# A minibinder for a cyclic nucleotide-binding domain-containing protein

A leucine on one of the target's helices sits at the centre of this site, among nonpolar neighbours ringed by lysines and glutamates. The target is a cyclic nucleotide-binding domain-containing protein from Pseudomonadota, and the binder has 77 residues in three helices and a tail. All structures and effects on binding here are a model's informed guesses, not measurements.

Target: MAEENKKPGKNEPRRLGEYLTCSPGSIVMAIKKKLEALERGNNKKGLGEFLVELGIITNDELENALRRQRADRIGLCPVFDSLSNTELHAIGNHFTEVSYASGEEFIREGENDPTLYILIEGQLEVFKKDKNGKNIHLAYINPVEPIGEMGYFQGGIRTASVKTTKQCELLRAPYLNLTHYFEHVPRVANAFLEVIQQRQANVK

Starting binder: MDFSDAELRRYARRLRRIIKAHEPAFAASLAEVRRSAPSYDEAAEAFIDRVRATGLLSPELIELLRRLLADDELGRR

Computed backbone of the complex, before any changes:
């Protein structure tokens, strides 16, 4: 009884299986299909897509599960963790998933790139380059945190570079699609500014 | 843990054959942990522990199975 009203702190991202109701035997069958694809050198489909291929779930069921997962993942981010479930689903329509392998530089200092990212899994390194092109380390970012936030008030100009230190899973959305939340939803606006202030103090 | 392309293909073939040979036991074990665990993530971890205890899988195959249950690859859609 006493544990039931505990406000959740920062939780880890949940796996797709949490959002589906299929039998354990079906999951083992999908794993076998995934392994068969990996034998052929094909790593393009996830477990959920094989569940659809096997006729265990429909495409609509998979899409609904993925939308619920995305909403929950956005809600783990300190900028958005005050949003209701309905609000998280709505903002989720503006985000898309992206994956990067280890060592990928996907944000480059000086570029105009008006996009906010949320790190869901992995780790990022924030750095600048000196005059000789050598990296100067500024910070590590761990999940679940926003990245690219500094450019919002800089017209989309990146103030530092970011690369992955391991395989990463992220969500991304254009700043334009987030303007309502950052400027007209006080709970989100305040949390967004706090992240920016903390990041400015750490980078100098 | 990173696998080379050749290693991944070889480990996938080996793991698939072991799972095929013991499919009812794997399904039953996963079903049992799903009933007792409070979440999918806890069930997945418990399942990995049970499979490790059988001795059927090498550490590399355990890691591959763990990555499959995690299904991080959904972001590639």
């Amino acid at each position: 009884m006493a544990e039931e009203n505990k406000k959740p702190g920062k939780n880890e991202p949940r796996r797709l299986g949490e959002y589906l109701t299929c039998s354990p035997g079906s999951i083992v069958m999908a794993i076998k299909k995934k392994l068969e694809a990996l034998e052929r050198g094909n790593n393009k489909k996830g477990l959920g897509e094989f569940l659809v291929e096997l006729g265990i779930i429909t495409n609509d069921e998979l899409e609904n599960a993925l939308r619920r997962q995305r909403a929950d993942r956005i809600g783990l981010c300190p900028v958005f963790d005050s949003l209701s479930n309905t609000e998280l689903h709505a903002i989720g329509n503006h985000f898309t998933e992206v994956s990067y392998a280890s060592g990928e530089e996907f944000i480059r200092e000086g570029e105009n790139d008006p996009t906010l990212y949320i790190l869901i899994e992995g780790q990022l390194e924030v750095f600048k380059k000196d005059k000789n092109g050598k990296n100067i380390h500024l910070a590590y970012i761990n999940p679940v945190e926003p990245i690219g936030e500094m450019g919002y008030f800089q017209g989309g100009i990146r103030t530092a570079s970011v690369k992955t230190t391991k395989q990463c899973e992220l969500l991304r959305a254009p700043y334009l699609n987030l303007t309502h939340y950052f400027e007209h939803v006080p709970r989100v606006a305040n949390a967004f500014l706090e992240v920016i202030q903390q990041r400015q103090a750490n980078v100098k | 843990m990173d696998f080379s392309d050749a290693e991944l293909r070889r480990y996938a073939r080996r793991l698939r054959r072991i799972i095929k040979a013991h499919e009812p036991a794997f399904a039953a074990s996963l079903a049992e942990v799903r009933r007792s665990a409070p979440s999918y993530d806890e069930a997945a971890e418990a399942f990995i522990d049970r499979v490790r205890a059988t001795g059927l899988l090498s550490p590399e195959l355990i890691e591959l199975l763990r990555r499959l249950l995690a299904d991080d690859e959904l972001g590639r859609r």

Each mutant carries swaps in the template, the best binder so far, and is compared with it.

## The helical face and its edges

K20G replaces a helix 1 lysine with no steady target contact, and L65N a helix 3 leucine that grazes the target's Ile31. The binder bearing both is predicted to stick far worse than the template. No reliable pose emerges. Glycine may loosen helix 1, and asparagine may disrupt nonpolar packing.

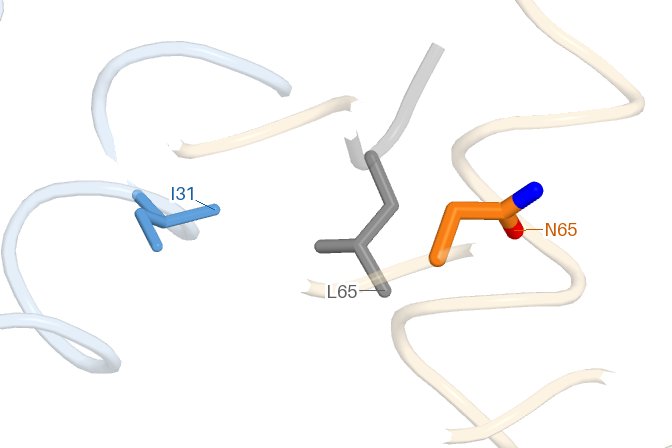
L65N beside the target's Ile31, with the old side chain gray, the new one orange and target residues blue. Here and below, any dashes link polar atoms that lie close in one sampled model; some don't hold up in repeat predictions, and the text doesn't count them.

S39T and G75P change loop residues that brush the target, the serine at Arg14 and Glu18, the glycine at Ser99. The model suggests that affinity stays about where it was. Threonine keeps the light contacts and proline makes no steady one, so both positions seem peripheral.

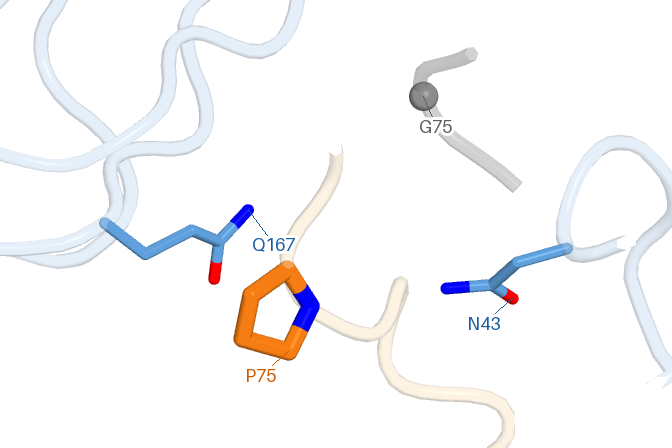
G75P with the target's Asn43 and Gln167, the old binder laid onto the new pose.

L8R, E23D and D72E come next. In helix 1, Leu8 rests on the target's Leu38, while Glu23 lies against its Val28 and forms a salt bridge with its Lys32. The tail's Asp72 sits near a like charge, the target's Glu121. This mutant is expected to bind more weakly than the template. The pose shifts, and only Arg8 keeps its contact. Asp23, a carbon shorter than glutamate, may be unable to reach the lysine.

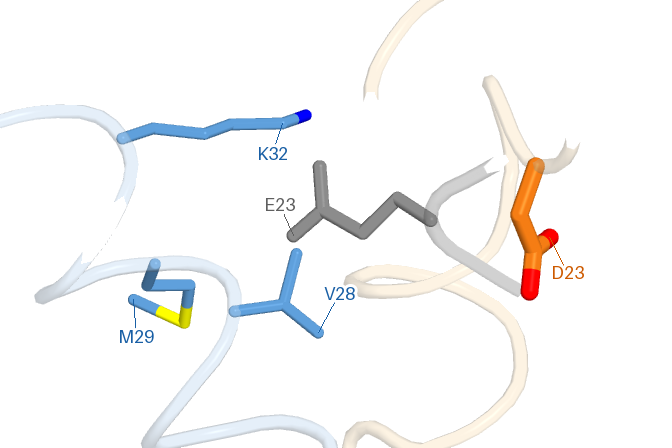
E23D with the target's Val28, Met29 and Lys32.

L15M alters a helix 1 contact with the target's central Leu35, and A70L a helix 3 contact with its Arg15. Carrying both, the modelled complex appears far less stable. The new side chains keep those partners, but the binder shifts and helix 1 loses packing against the target's Lys32 and Glu36. A changed shape at either position could be responsible.

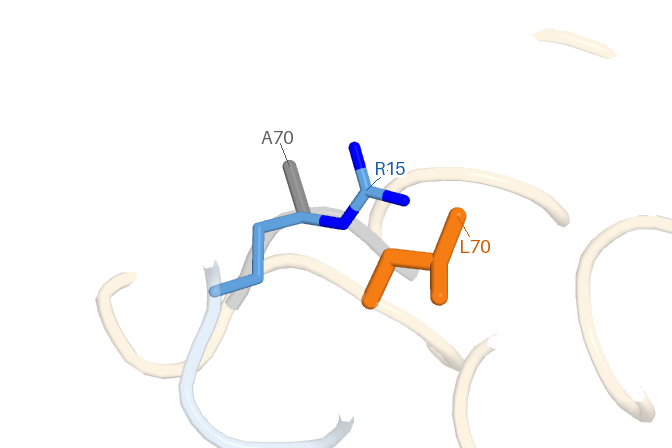
A70L beside the target's Arg15.

R9L, L15E and L69I affect both ends of the face. Arg9, in helix 1, lies against the target's Glu39 and Gly41 and hydrogen-bonds to the Glu39 backbone. Leu15 covers the target's Leu35, and Leu69, in helix 3, its Ile31. Together they leave a far weaker predicted binder, with no dependable pose. Burying a glutamate against leucine is the likeliest cost, though it is not tested alone.

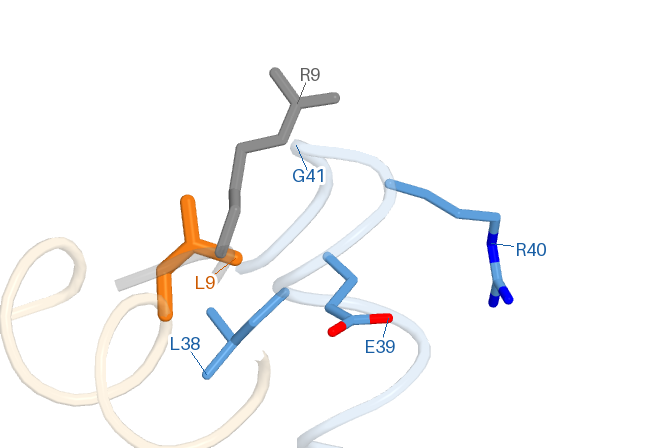
R9L with the target's Leu38, Glu39, Arg40 and Gly41.

L61E changes a helix 3 leucine with no steady target contact, and G75F the tail glycine near the target's Ser99. Our model suggests that the pair hinders recognition. Phe75 gains packing against the target's Gly17 and Leu51, while Glu61 stays out of contact. The contacts do not explain the loss, though a charge at position 61 may unsettle the binder's fold.

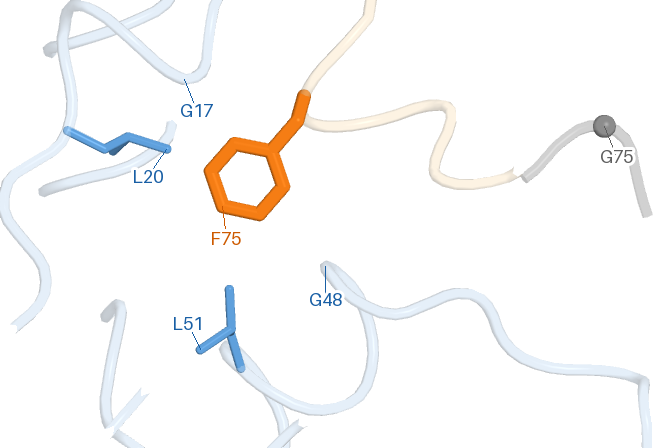
G75F with the target's Gly17, Leu20, Gly48 and Leu51, the old binder laid onto the new pose.

R9H and L64H replace the arginine at the target's Glu39 and a helix 3 leucine lying on its Leu35. This binder is predicted to hold on far worse than the template. His9 keeps the hydrogen bond, but His64 loses contact and the pose shifts. A polar ring probably suits the nonpolar centre poorly.

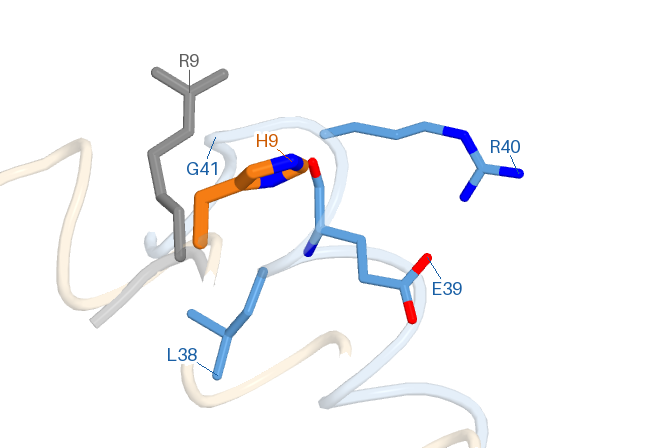
R9H with the target's Leu38, Glu39, Arg40 and Gly41.

## Helix 2 and the flanking contacts

E23D returns with A27V and Y40T. Glu23 pairs with the target's Lys32, and Ala27, also in helix 1, skims its Pro24, Gly25 and Val28. Tyr40, in helix 2, lies across the target's Arg15, Gly17 and Glu18, with a backbone hydrogen bond to Glu18. Computed affinity falls far below the template's, and no pose is trustworthy. Threonine cannot cover what a ring does, though a shortened Asp23 or crowding by Val27 may contribute.

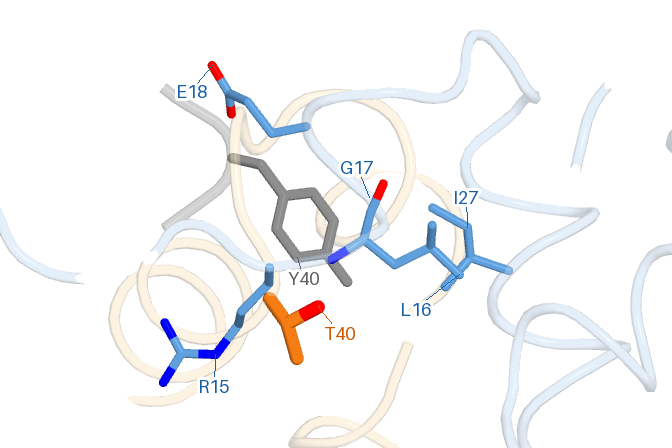
Y40T with the target's Arg15, Leu16, Gly17, Glu18 and Ile27, the mutant laid onto the earlier pose.

L8M, R13N and D72H alter the helix 1 residues touching the target's Leu38 and Glu39, respectively, and the tail aspartate near its Glu121. So, this mutant versus the template: its predicted binding is weaker. Met8 keeps its contact, Asn13 adds a hydrogen bond to Glu39, and His72 only brushes the target. The contacts give no clear reason, although removing a positive charge beside Glu39 may matter.

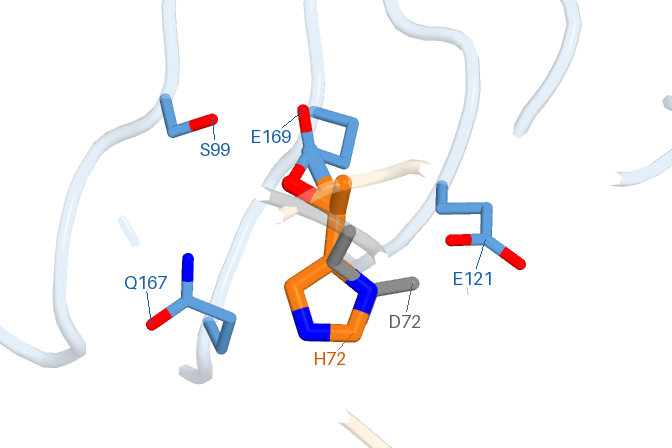
D72H with the target's Ser99, Glu121, Gln167 and Glu169.

Y40D replaces the ring beside the target's Gly17 and Glu18, and L68E a helix 3 leucine resting on its Lys34 and Leu35. The modelled complex appears far less stable, and no convincing pose is found. Either acid could be at fault, since Asp40 would face a like charge and Glu68 a nonpolar patch.

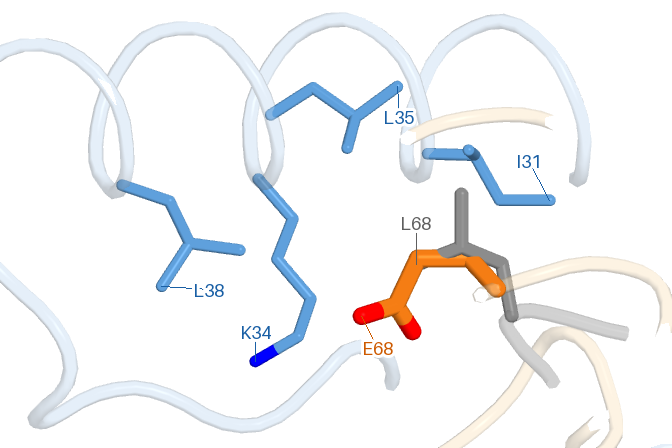
L68E with the target's Ile31, Lys34, Leu35 and Leu38.

A12V enlarges a helix 1 alanine tucked against the target's Leu35 and Leu38, and S39R the loop serine near its Arg14 and Glu18. The result is a much weaker binder in the prediction. The pose shifts, Val12 trades Leu35 for Glu39, and Arg39 makes only glancing contact. Valine may be too bulky for so close an approach.

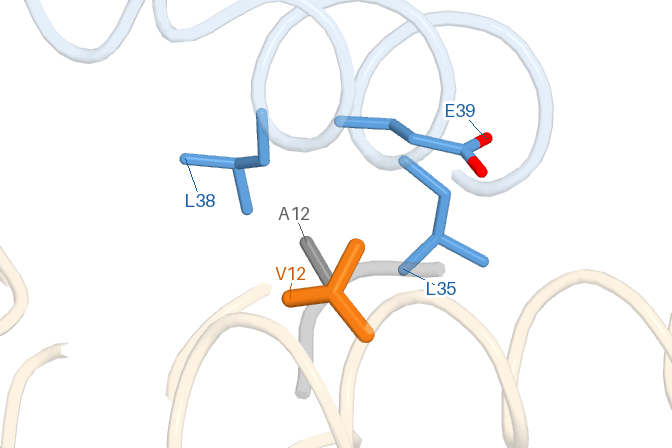
A12V with the target's Leu35, Leu38 and Glu39.

S36E, Y40W and A70N change a helix 1 serine with no steady contact, the tyrosine across the target's Arg15, Gly17 and Glu18, and the alanine against its Arg15. Our model suggests that they enhance recognition, and this mutant becomes the template. Trp40 keeps the tyrosine's contacts and also reaches the target's Ile27, Asn70 hydrogen-bonds to its Arg15, and Glu36 stays out of contact. The broader ring and the new bond plausibly help, but neither is isolated.

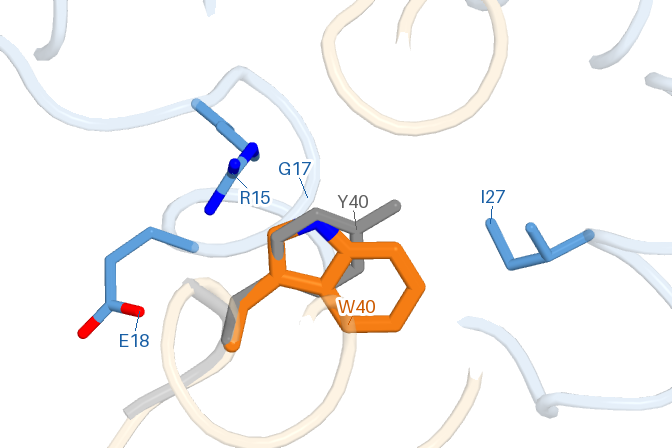
Y40W with the target's Arg15, Gly17, Glu18 and Ile27.

## The tail and the helix 1 rim

D72R and E73P remove tail acids that now sit near the target's Glu169. Asp72 hydrogen-bonds to the target's Gln167, while Glu73 lies against its Ser99 and makes a backbone hydrogen bond with its Asn43. The mutant is predicted to stick better and becomes the template. Arg72 forms a salt bridge with Glu169, despite approaching the target's Arg15, and Pro73 nestles against Ser99, Gln167 and Glu169. Turning repulsion into attraction probably helps, and proline may stiffen the tail.

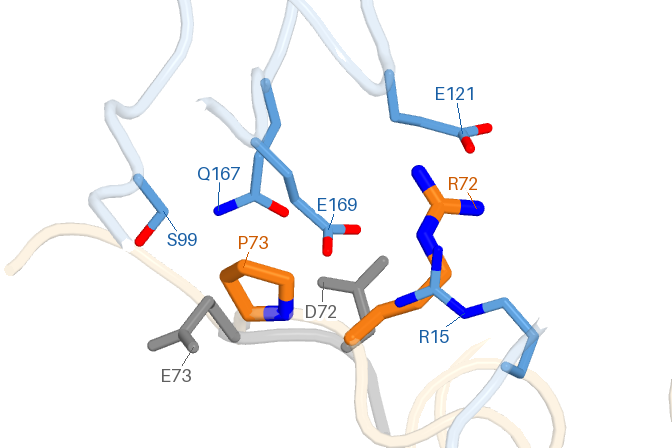
E73P and D72R with the target's Arg15, Ser99, Glu121, Gln167 and Glu169.

R16Q, D41G and L64F follow. Arg16, in helix 1, lies on the target's Leu35 and Glu36 and pairs with its Glu39. Asp41, in helix 2, now pairs with the target's Arg14, and Leu64 grazes its Leu35. The model puts affinity far lower than before. Both salt bridges vanish, as does Trp40's backbone hydrogen bond. These losses seem to outweigh Phe64's added packing on the target's Leu35 and Leu38.

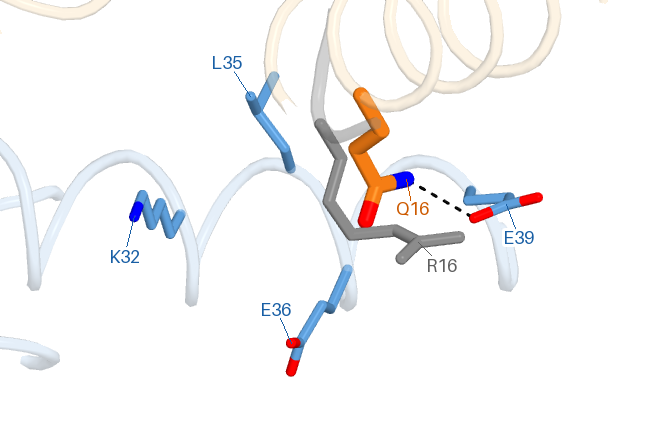
R16Q with the target's Lys32, Leu35, Glu36 and Glu39.

L8V and L74I change leucines in helix 1 and the tail that touch the target's Leu38, and R9A trims the arginine against its Glu39 and Gly41. Mutant and template are expected to bind about equally, so the template stays. Val8 still reaches Leu38 and Ala9 still meets Glu39, while Ile74 loses Leu38 but keeps a backbone hydrogen bond with the target's Asn43. Arg9 thus seems dispensable here, hinting that the earlier losses with R9L and R9H came from accompanying swaps.

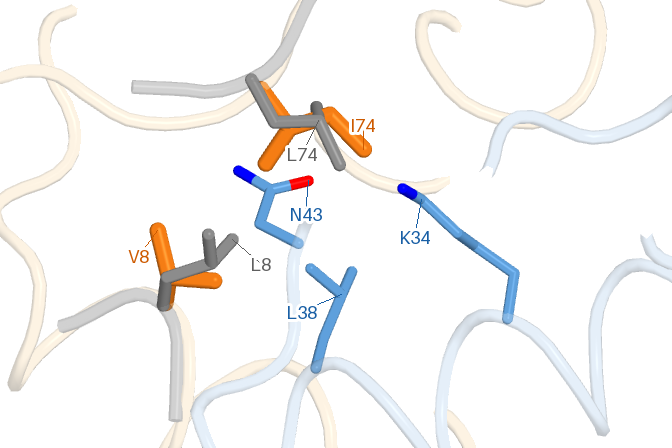
L74I and L8V with the target's Lys34, Leu38 and Asn43.

## The whole interface

The best design carries S36E, Y40W, A70N, D72R and E73P. It is predicted to bind better than the starting binder, with a confidently modelled interface.

Final binder: MDFSDAELRRYARRLRRIIKAHEPAFAASLAEVRREAPSWDEAAEAFIDRVRATGLLSPELIELLRRLLNDRPLGRR

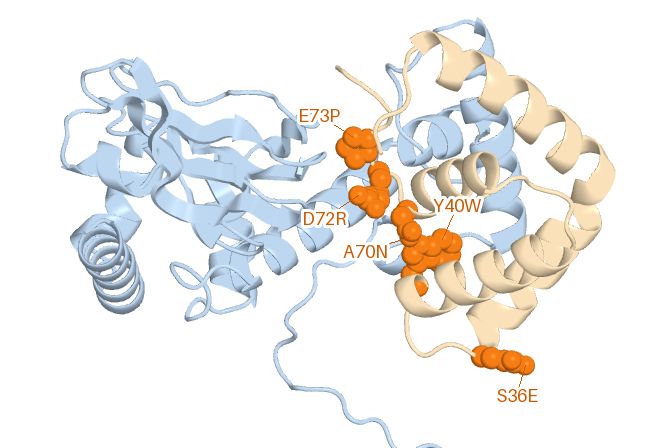
The final complex, with the target pale blue, the binder pale orange and side chains that differ from the start as orange spheres.

Although no swap is tested alone, the predictions favor a nonpolar cover for the target's Ile31, Leu35 and Leu38, with a small Ala12 and leucines at binder positions 15, 64, 65, 68 and 69. Around it, they favor salt bridges from the binder's Arg16, Glu23, Asp41 and Arg72 to the target's Glu39, Lys32, Arg14 and Glu169, respectively. Binder position 40 appears to want a large aromatic ring, 70 a hydrogen-bonding asparagine, and 73 a proline rather than an acid, while position 9 looks tolerant. The changes to avoid are polar or charged groups in the nonpolar centre, extra bulk at 12, a small side chain at 40, and shortening or neutralizing the salt-bridge partners.